# Side-chain replacements in a minibinder against a putative RNA-directed DNA polymerase

The target was a putative RNA-directed DNA polymerase from the 50 kb inversion clade, possibly a single domain of that protein.

Target sequence: MSKFDIEKFDGKISFSIWRVQMRVVLIQSRLKKVLDGKSKKPTSMTDDQWDELDEKTLSSIQLCLSNEVLLEVANKETVAALWLKLETLYMT

Starting binder sequence: EDEDEELLIQFLEIMFELAMEEAEDDDDEELVVEVFLEILNNWDDLKDYVRKYKEKGPDNEEGLREFAEEYIESKLEEKKKKRRR

A model of the two together, with the target as the first chain:
């Protein structure tokens, strides 16, 4: 099984390509729902379980950001908020 | 070079948008993921297609989308055939 390494997004490479790569990885890990926010939480999952999943997913995405980009979104506490901010800042 | 890269990016964005718009369930989304992993790991194939577009395709937004759609639909169909039995 091949491993796909995501280049860190540094604000200089194409956000569009990085966005596709990140979404591909999250779909593979069955984490795409976290991008869409808590409205997509399965009824079988508790709020505490969702918060833990969101926290872990948030950390994973942050590791794929350069320090400069991370500073722009460091105050976002959920994946959905961070993702929306990235799209707002860099999606054209 | 830079112009080819811009077209490559545009193709990738259009193809992903179209594929995700057509995806109806988790199985469709998994198919899209598999196809795009192959595209990302085999850039030369997409680059060749973009060059053909530059040579033969209409120089307009609609033509670009039609060429991108043809590429991604072909890749999705190939993958679907491998899964059907």
């Amino acid at each position: 099984m091949s491993k796909f390494d995501i280049e860190k997004f540094d604000g200089k490479i194409s956000f569009s390509i990085w966005r596709v790569q990140m979404r591909v990885v999250l779909i593979q890990s069955r984490l795409k729902k976290v991008l869409d926010g808590k409205s997509k939480k399965p009824t079988s999952m508790t709020d505490d379980q969702w918060d833990e999943l969101d926290e872990k997913t948030l950390s994973s995405i942050q590791l794929c950001l350069s320090n400069e980009v991370l500073l722009e979104v460091a105050n976002k506490e959920t994946v959905a908020a961070l993702w929306l901010k990235l799209e707002t800042l860099y999606m054209t | 070079e830079d112009e080819d890269e811009e077209l490559l990016i545009q193709f990738l964005e259009i193809m992903f948008e179209l594929a995700m718009e057509e995806a109806e369930d988790d199985d469709d989304e998994e198919l899209v993921v598999e196809v795009f992993l192959e595209i990302l790991n085999n850039w030369d194939d997409l680059k060749d297609y973009v060059r053909k577009y530059k040579e033969k395709g209409p120089d307009n937004e609609e033509g670009l989308r039609e060429f991108a759609e043809e590429y991604i639909e072909s890749k999705l169909e190939e993958k679907k055939k491998k899964r059907r039995r």

None of these binders was made or assayed; all structures and effects on binding are computed predictions.

## Asp26Glu

Under the Asp26Glu variant, interaction with the target was predicted to be essentially unaffected. Asp26, in the binder's second helix, had no steady partner, whereas the longer glutamate lay against target Arg30 and formed a salt bridge with it. Exposed charge pairs compete with water, which may explain the lack of benefit. The starting design remained the template, the best design so far and the basis for the next variant.

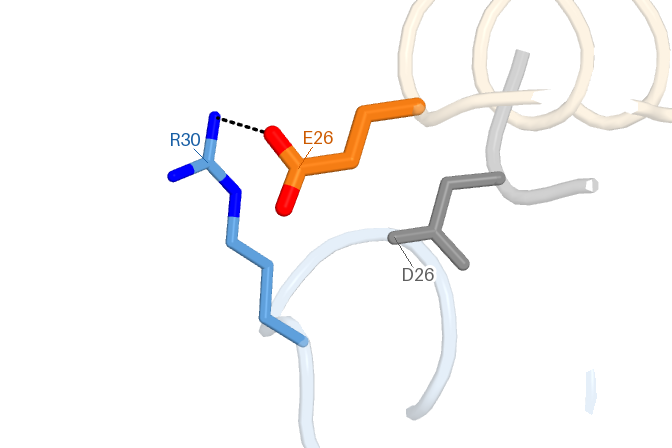
Asp26Glu near target Arg30, with the old side chain in gray, the new one in orange and target residues in blue. Only one of the repeated predictions is pictured each time, with dashes for its possible hydrogen bonds; the text counts only contacts that most of the models share.

## Glu13Gln

The binder bearing Glu13Gln was predicted to underperform the template. Glu13, in the first helix, had rested against target Ser16 and hydrogen-bonded to it. Glutamine is similar in size but uncharged, so it may have been a weaker acceptor. The variant could not be placed reliably on the target and was dropped.

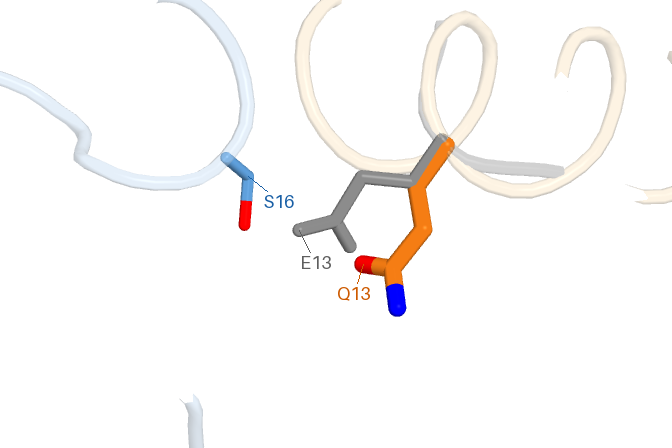
Glu13Gln laid onto the template's pose, beside target Ser16.

## Phe16Asn and Asn41Arg

With Phe16Asn and Asn41Arg together, predicted binding moved downward. Phe16, in the first helix, had packed against target Val20 and Arg23, while Asn41, in the second, only grazed target Ser2 and Phe4. No dependable binding arrangement emerged. Loss of the aromatic ring was a plausible cause, but the two effects could not be separated, and neither replacement was kept.

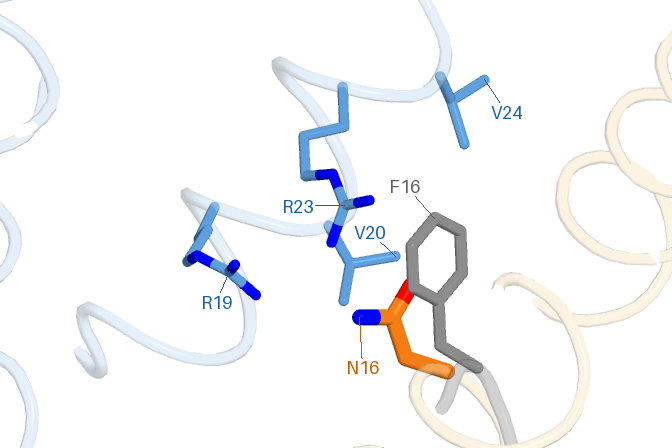
Phe16Asn laid onto the template's pose, with target Arg19, Val20, Arg23 and Val24.

## Phe36Asn

Phe36Asn was predicted to disfavour the interaction and was discarded. Phe36, in the second helix, had only brushed target Val24, and the variant's position on the target was uncertain. So light a contact hardly explained the decline; the ring may also have supported the binder's own fold.

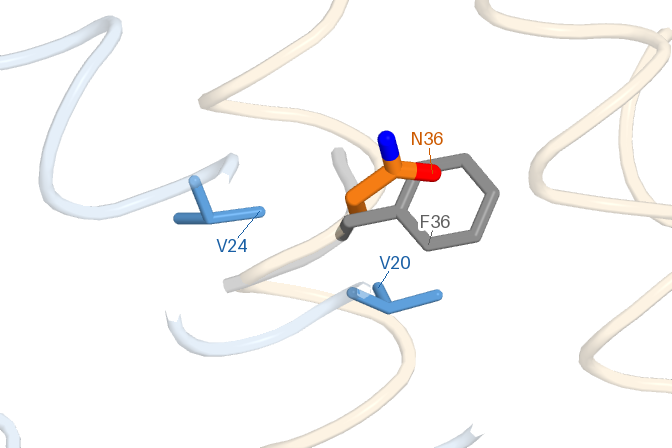
Phe36Asn laid onto the template's pose, near target Val20 and Val24.

## Glu13Thr

The Glu13Thr binder fell short of the template in predicted binding, and no trustworthy pose was found. Threonine can form hydrogen bonds, but it is shorter than glutamate and less suited to helices. Like glutamine, it lacks the carboxylate, which again suggested that this template relied on the glutamate's bond to target Ser16. Glu13 stayed.

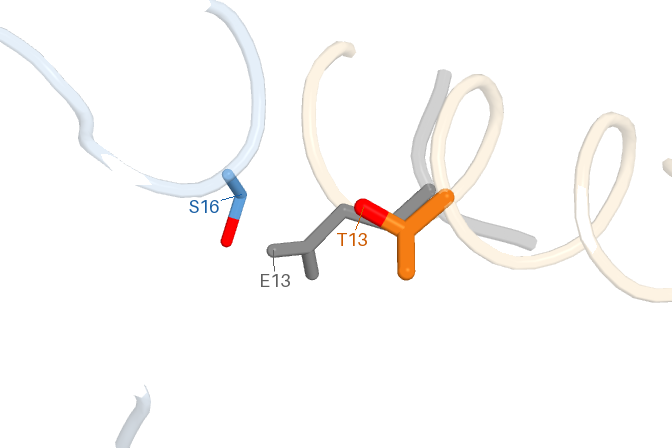
Glu13Thr beside target Ser16.

## Leu12His

For Leu12His, the computed change in binding was downward. Leu12, in the first helix, had made a hydrophobic contact with target Ile17. The variant's placement was unresolved, but a polar imidazole ring was probably a poorer partner for that aliphatic side chain. Leucine was retained.

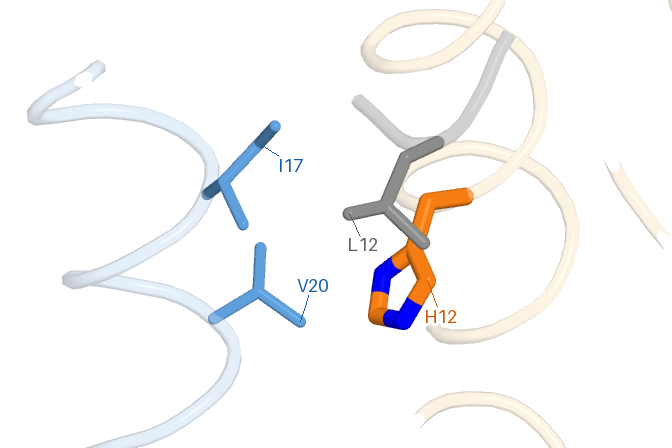
Leu12His with target Ile17 and Val20.

## Phe16Ala

Under the Phe16Ala variant, the predicted interaction was disfavoured, and no clear pose remained. Alanine suits a helix and is nonpolar, but its methyl group could hardly replace the ring that had covered target Val20 and Arg23. This single replacement pointed to a need for bulk at binder position 16, and it was not adopted.

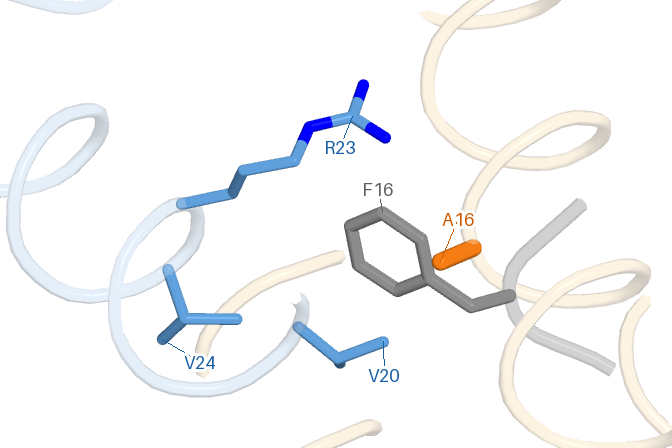
Phe16Ala with target Val20, Arg23 and Val24.

## Phe16Ser

The binder carrying Phe16Ser also underperformed the template in the predictions, with its docking left in doubt. Serine is small and polar, and its hydroxyl apparently offered nothing to offset the lost packing against target Val20 and Arg23. Phe16 was kept.

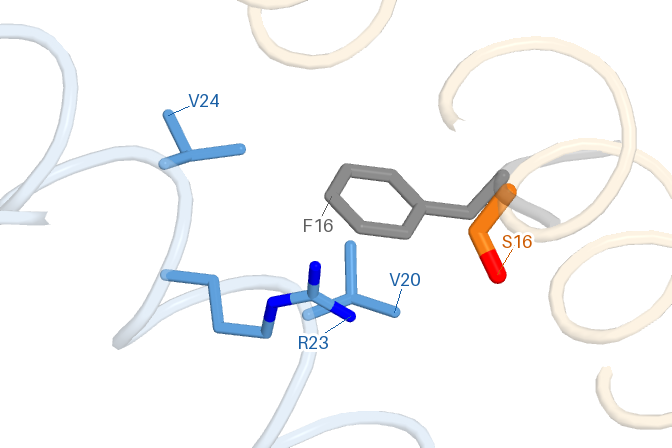
Phe16Ser laid onto the template's pose, with target Val20, Arg23 and Val24.

## Glu29Arg

Predicted binding declined with Glu29Arg. Glu29, in the second helix, had lain against target Lys32 in a salt bridge. Reversing its charge would remove that attraction and could add repulsion, although the variant gave no reliable structure of the complex to confirm this. It was set aside.

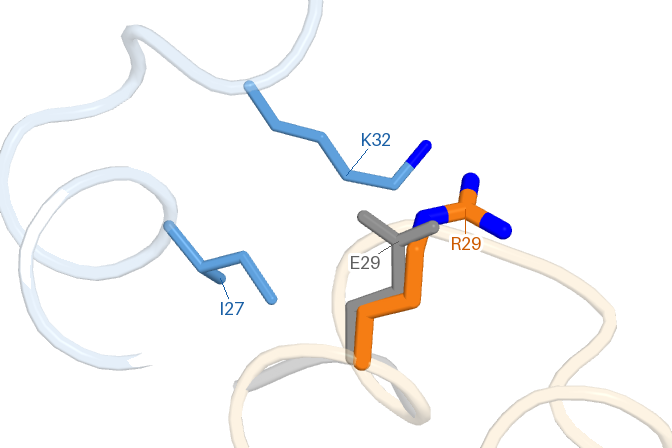
Glu29Arg laid onto the template's pose, near target Ile27 and Lys32.

## Asn41Ile

Asn41Ile was predicted to leave the interaction about the same. Asparagine had made only glancing contact with target Ser2 and Phe4, so there may have been little to lose. The isoleucine variant could not be positioned with confidence, leaving any new hydrophobic contact unproven. The template was unchanged.

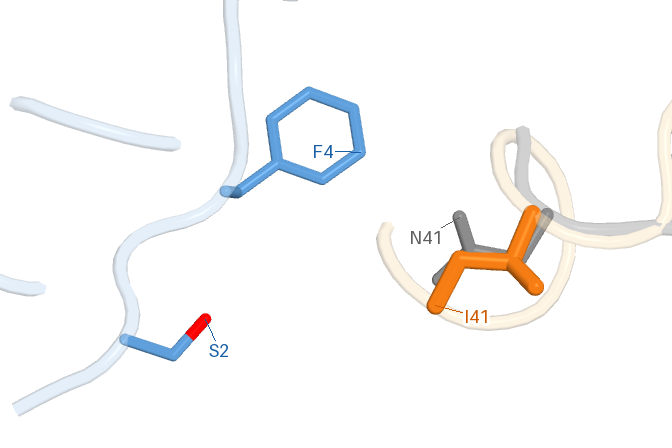
Asn41Ile near target Ser2 and Phe4.

## Glu29Ala

The Glu29Ala binder was computed to do worse than the template, and its pose was uncertain. Alanine removes the charge without introducing an opposite one. Taken with the arginine variant, this suggested that losing the pairing with target Lys32 was costly even without repulsion. Glu29 remained.

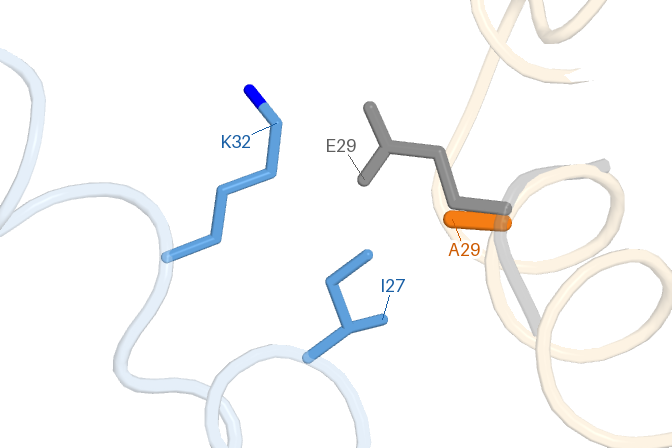
Glu29Ala laid onto the template's pose, near target Ile27 and Lys32.

## Leu37Lys

With Leu37Lys, predicted binding moved upward. Leu37, in the second helix, had packed against target Phe4 and Val24, and lysine kept both partners. Its methylene chain can lie along a nonpolar surface while the amino group stays in water, but the unchanged contacts did not explain the gain. This variant became the template.

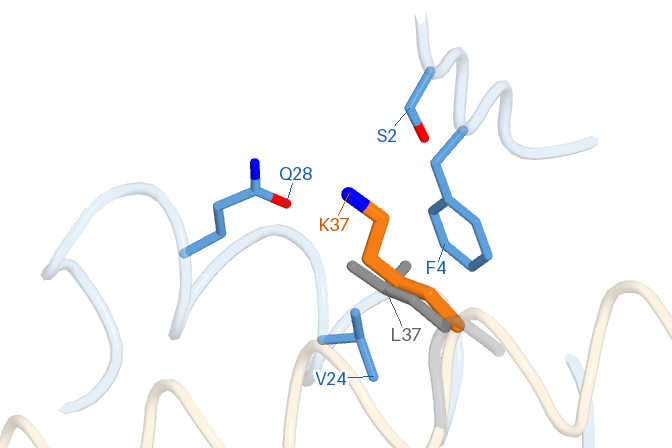
Leu37Lys with target Ser2, Phe4, Val24 and Gln28.

## Leu40Phe

Under the Leu40Phe variant, the predicted interaction was strongly favoured. In the template, this second-helix leucine had packed only against target Phe4. Phenylalanine reached Val20 and Gln21 as well, suggesting that the larger ring filled space that leucine had left open.

Contacts shifted elsewhere too. Binder Ile9 gained target Ser16, and binder Phe16 gained target Val24 and Ile27. Binder Glu13 lost its hydrogen bond and packing with target Ser16, and binder Glu17 lost a salt bridge to target Arg19. The broader packing appeared to outweigh these polar losses. Phe40 joined Lys37 in the new template.

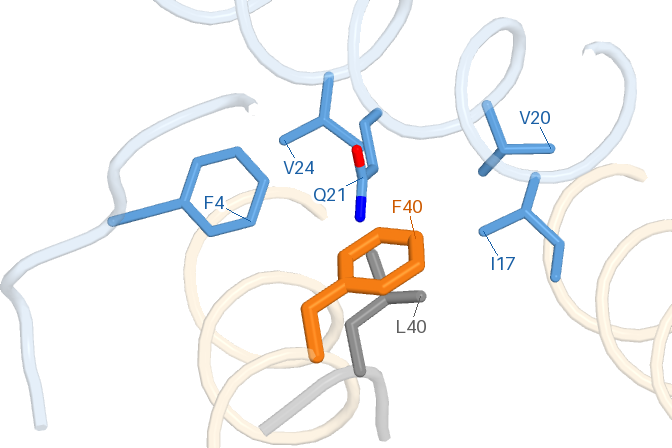
Leu40Phe with target Phe4, Ile17, Val20, Gln21 and Val24.

## Glu13Asn

The binder bearing Glu13Asn was predicted to perform like the template and was not adopted. Glu13 now only skimmed target Ser16, and asparagine made similarly faint contact with target Val20. Unlike the earlier glutamine and threonine replacements, this one had no hydrogen bond to Ser16 to lose. The value of a side chain thus seemed to depend on the surrounding design.

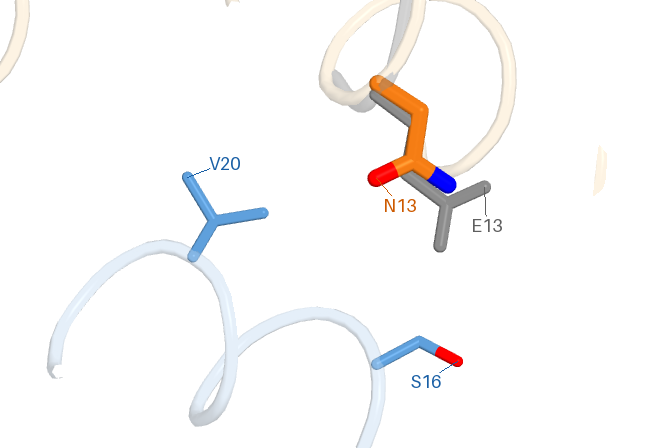
Glu13Asn near target Ser16 and Val20.

## Glu13Arg and Phe40Leu

The combination of Glu13Arg and Phe40Leu sent predicted binding sharply downward, leaving no credible pose. Returning to leucine removed the ring that had spanned target Phe4, Val20 and Gln21, and its earlier benefit made this a likely cause. Arginine, replacing a glutamate that scarcely met target Ser16, may also have been repelled by the target's nearby arginines. Both replacements were discarded.

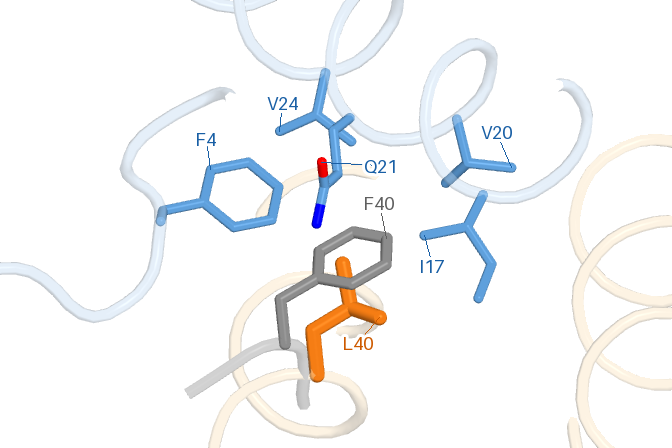
Phe40Leu with target Phe4, Ile17, Val20, Gln21 and Val24.

## Glu30Asp and Lys37Phe

Together, Glu30Asp and Lys37Phe were predicted to favour the interaction. Binder Glu30, in the second helix, had hardly reached target Arg30, whereas aspartate formed a salt bridge with it. Lys37 had by now been packing against target Phe4 and hydrogen-bonding to Gln28. Phenylalanine gave up that bond but spread across target Ser2, Lys3, Phe4, Val24, Val25 and Gln28.

Binder Glu17 also gained a salt bridge to target Arg23, and binder Phe40 reached target Val24. Meanwhile, target Arg30 lost a backbone hydrogen bond with binder Asp26 and a salt bridge with binder Glu29. Either the wider packing or the rearranged charge pairs could have supplied the gain. Both replacements were carried into the template.

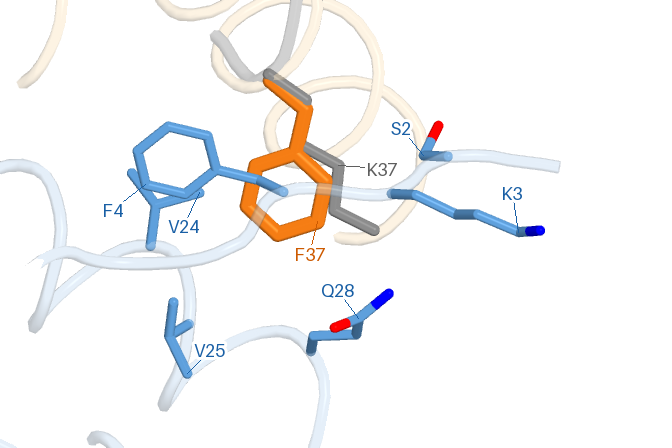
Lys37Phe with target Ser2, Lys3, Phe4, Val24, Val25 and Gln28.

## Met20Glu and Val33Leu

The binder with Met20Glu and Val33Leu fell far below the template in predicted binding. Met20, in the first helix, and Val33, in the second, had both packed against target Ile27, and neither new side chain did. Glutamate instead formed salt bridges with target Arg23 and Lys32, while leucine retained only target Val24 and Gln28.

Binder Glu17 lost its bridge to Arg23, and binder Phe37 lost target Ser2 and Val25. The new charge pairs apparently could not compensate for the disturbed packing, though neither replacement could be blamed alone. The pair was dropped.

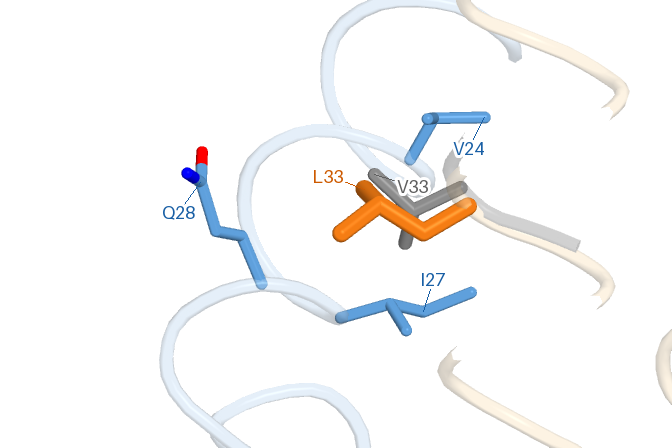
Val33Leu with target Val24, Ile27 and Gln28.

## Asp26Glu on the Asp30, Phe37 and Phe40 template

In this setting, Asp26Glu moved predicted binding in neither direction. Asp26 already lay against target Arg30 in a salt bridge, and glutamate did the same. Either acidic side chain seemed adequate, and aspartate stayed.

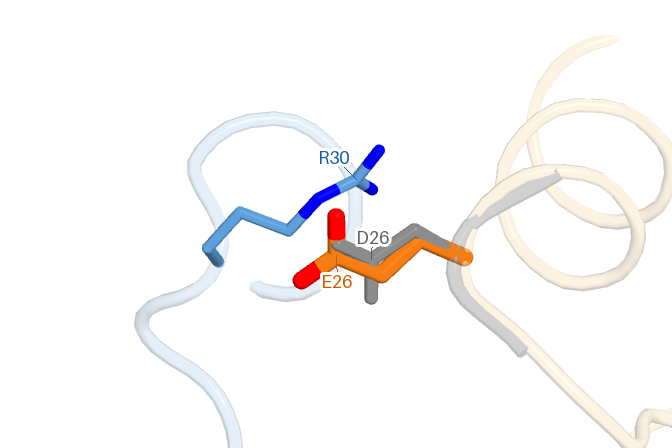
Asp26Glu beside target Arg30.

## Phe16Trp

Under the Phe16Trp variant, the predicted interaction was strongly disfavoured. Phe16 had contacted target Val20, Arg23, Val24 and Ile27; tryptophan kept all but Val20. Binder Phe36 picked up that valine, and binder Glu13 formed salt bridges with target Arg19 and Arg23. However, binder Glu17 lost Arg23, and binder Phe37 lost target Ser2 and Val25.

The larger indole probably shifted the binder out of its close fit. Since smaller residues had also fared worse, position 16 appeared to need a matching shape as well as bulk. Phenylalanine was retained.

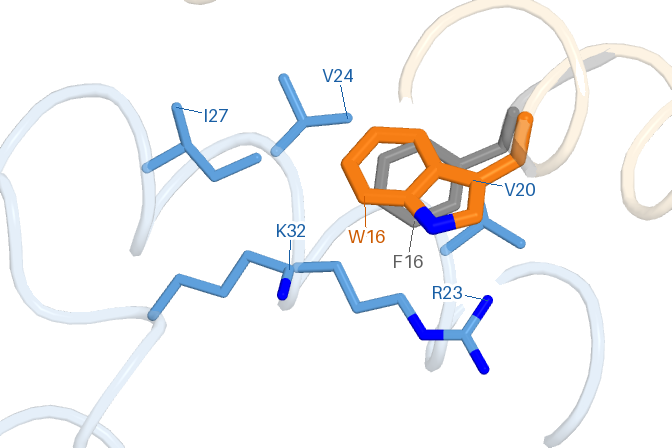
Phe16Trp with target Val20, Arg23, Val24, Ile27 and Lys32.

## What the target wants from a binder

The best design differed from the start by Glu30Asp, Leu37Phe and Leu40Phe. Its predicted binding was far better, and its interface was modelled with confidence.

Final binder sequence: EDEDEELLIQFLEIMFELAMEEAEDDDDEDLVVEVFFEIFNNWDDLKDYVRKYKEKGPDNEEGLREFAEEYIESKLEEKKKKRRR

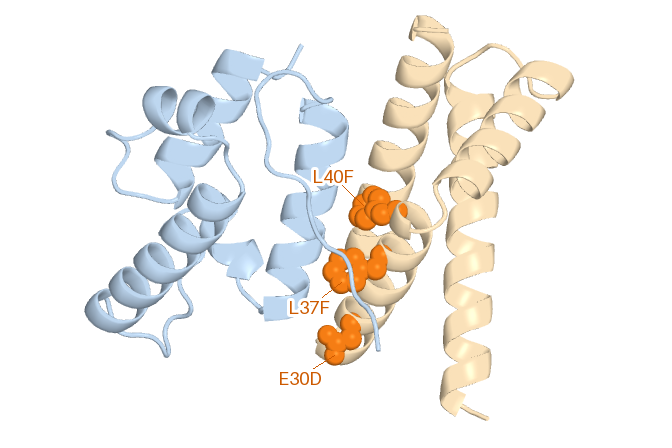
The final complex, with the target in pale blue, the binder in pale orange and the side chains that differ from the start as orange spheres.

The predictions favoured close nonpolar packing along the target helix bearing Ile17, Val20, Val24 and Ile27, extending to the loop at Phe4. Binder Phe16, Phe37 and Phe40 carried much of this interface. Phe40 gave the clearest single gain, whereas Phe37 was tried only together with Asp30. Around these rings, binder Ile9, Leu12 and Trp43 covered target Ile17, binder Met20 and Val33 met target Ile27, and binder Phe36 rested on target Val24.

Acidic side chains suited the target's basic edge, with binder Glu17 pairing with Arg23, and binder Asp26 and Asp30 with Arg30. Glutamate was also preferred at binder position 29 in the starting design, although it ultimately packed against target Ile27 without its bridge to Lys32. Binder position 13 tolerated asparagine once its bond to target Ser16 had gone.

The predictions argued against small residues or tryptophan at binder position 16, polar replacements such as histidine at 12 or asparagine at 36, and a return to leucine at 40. Additional salt bridges were no guarantee of improvement, particularly when they came at the expense of hydrophobic fit.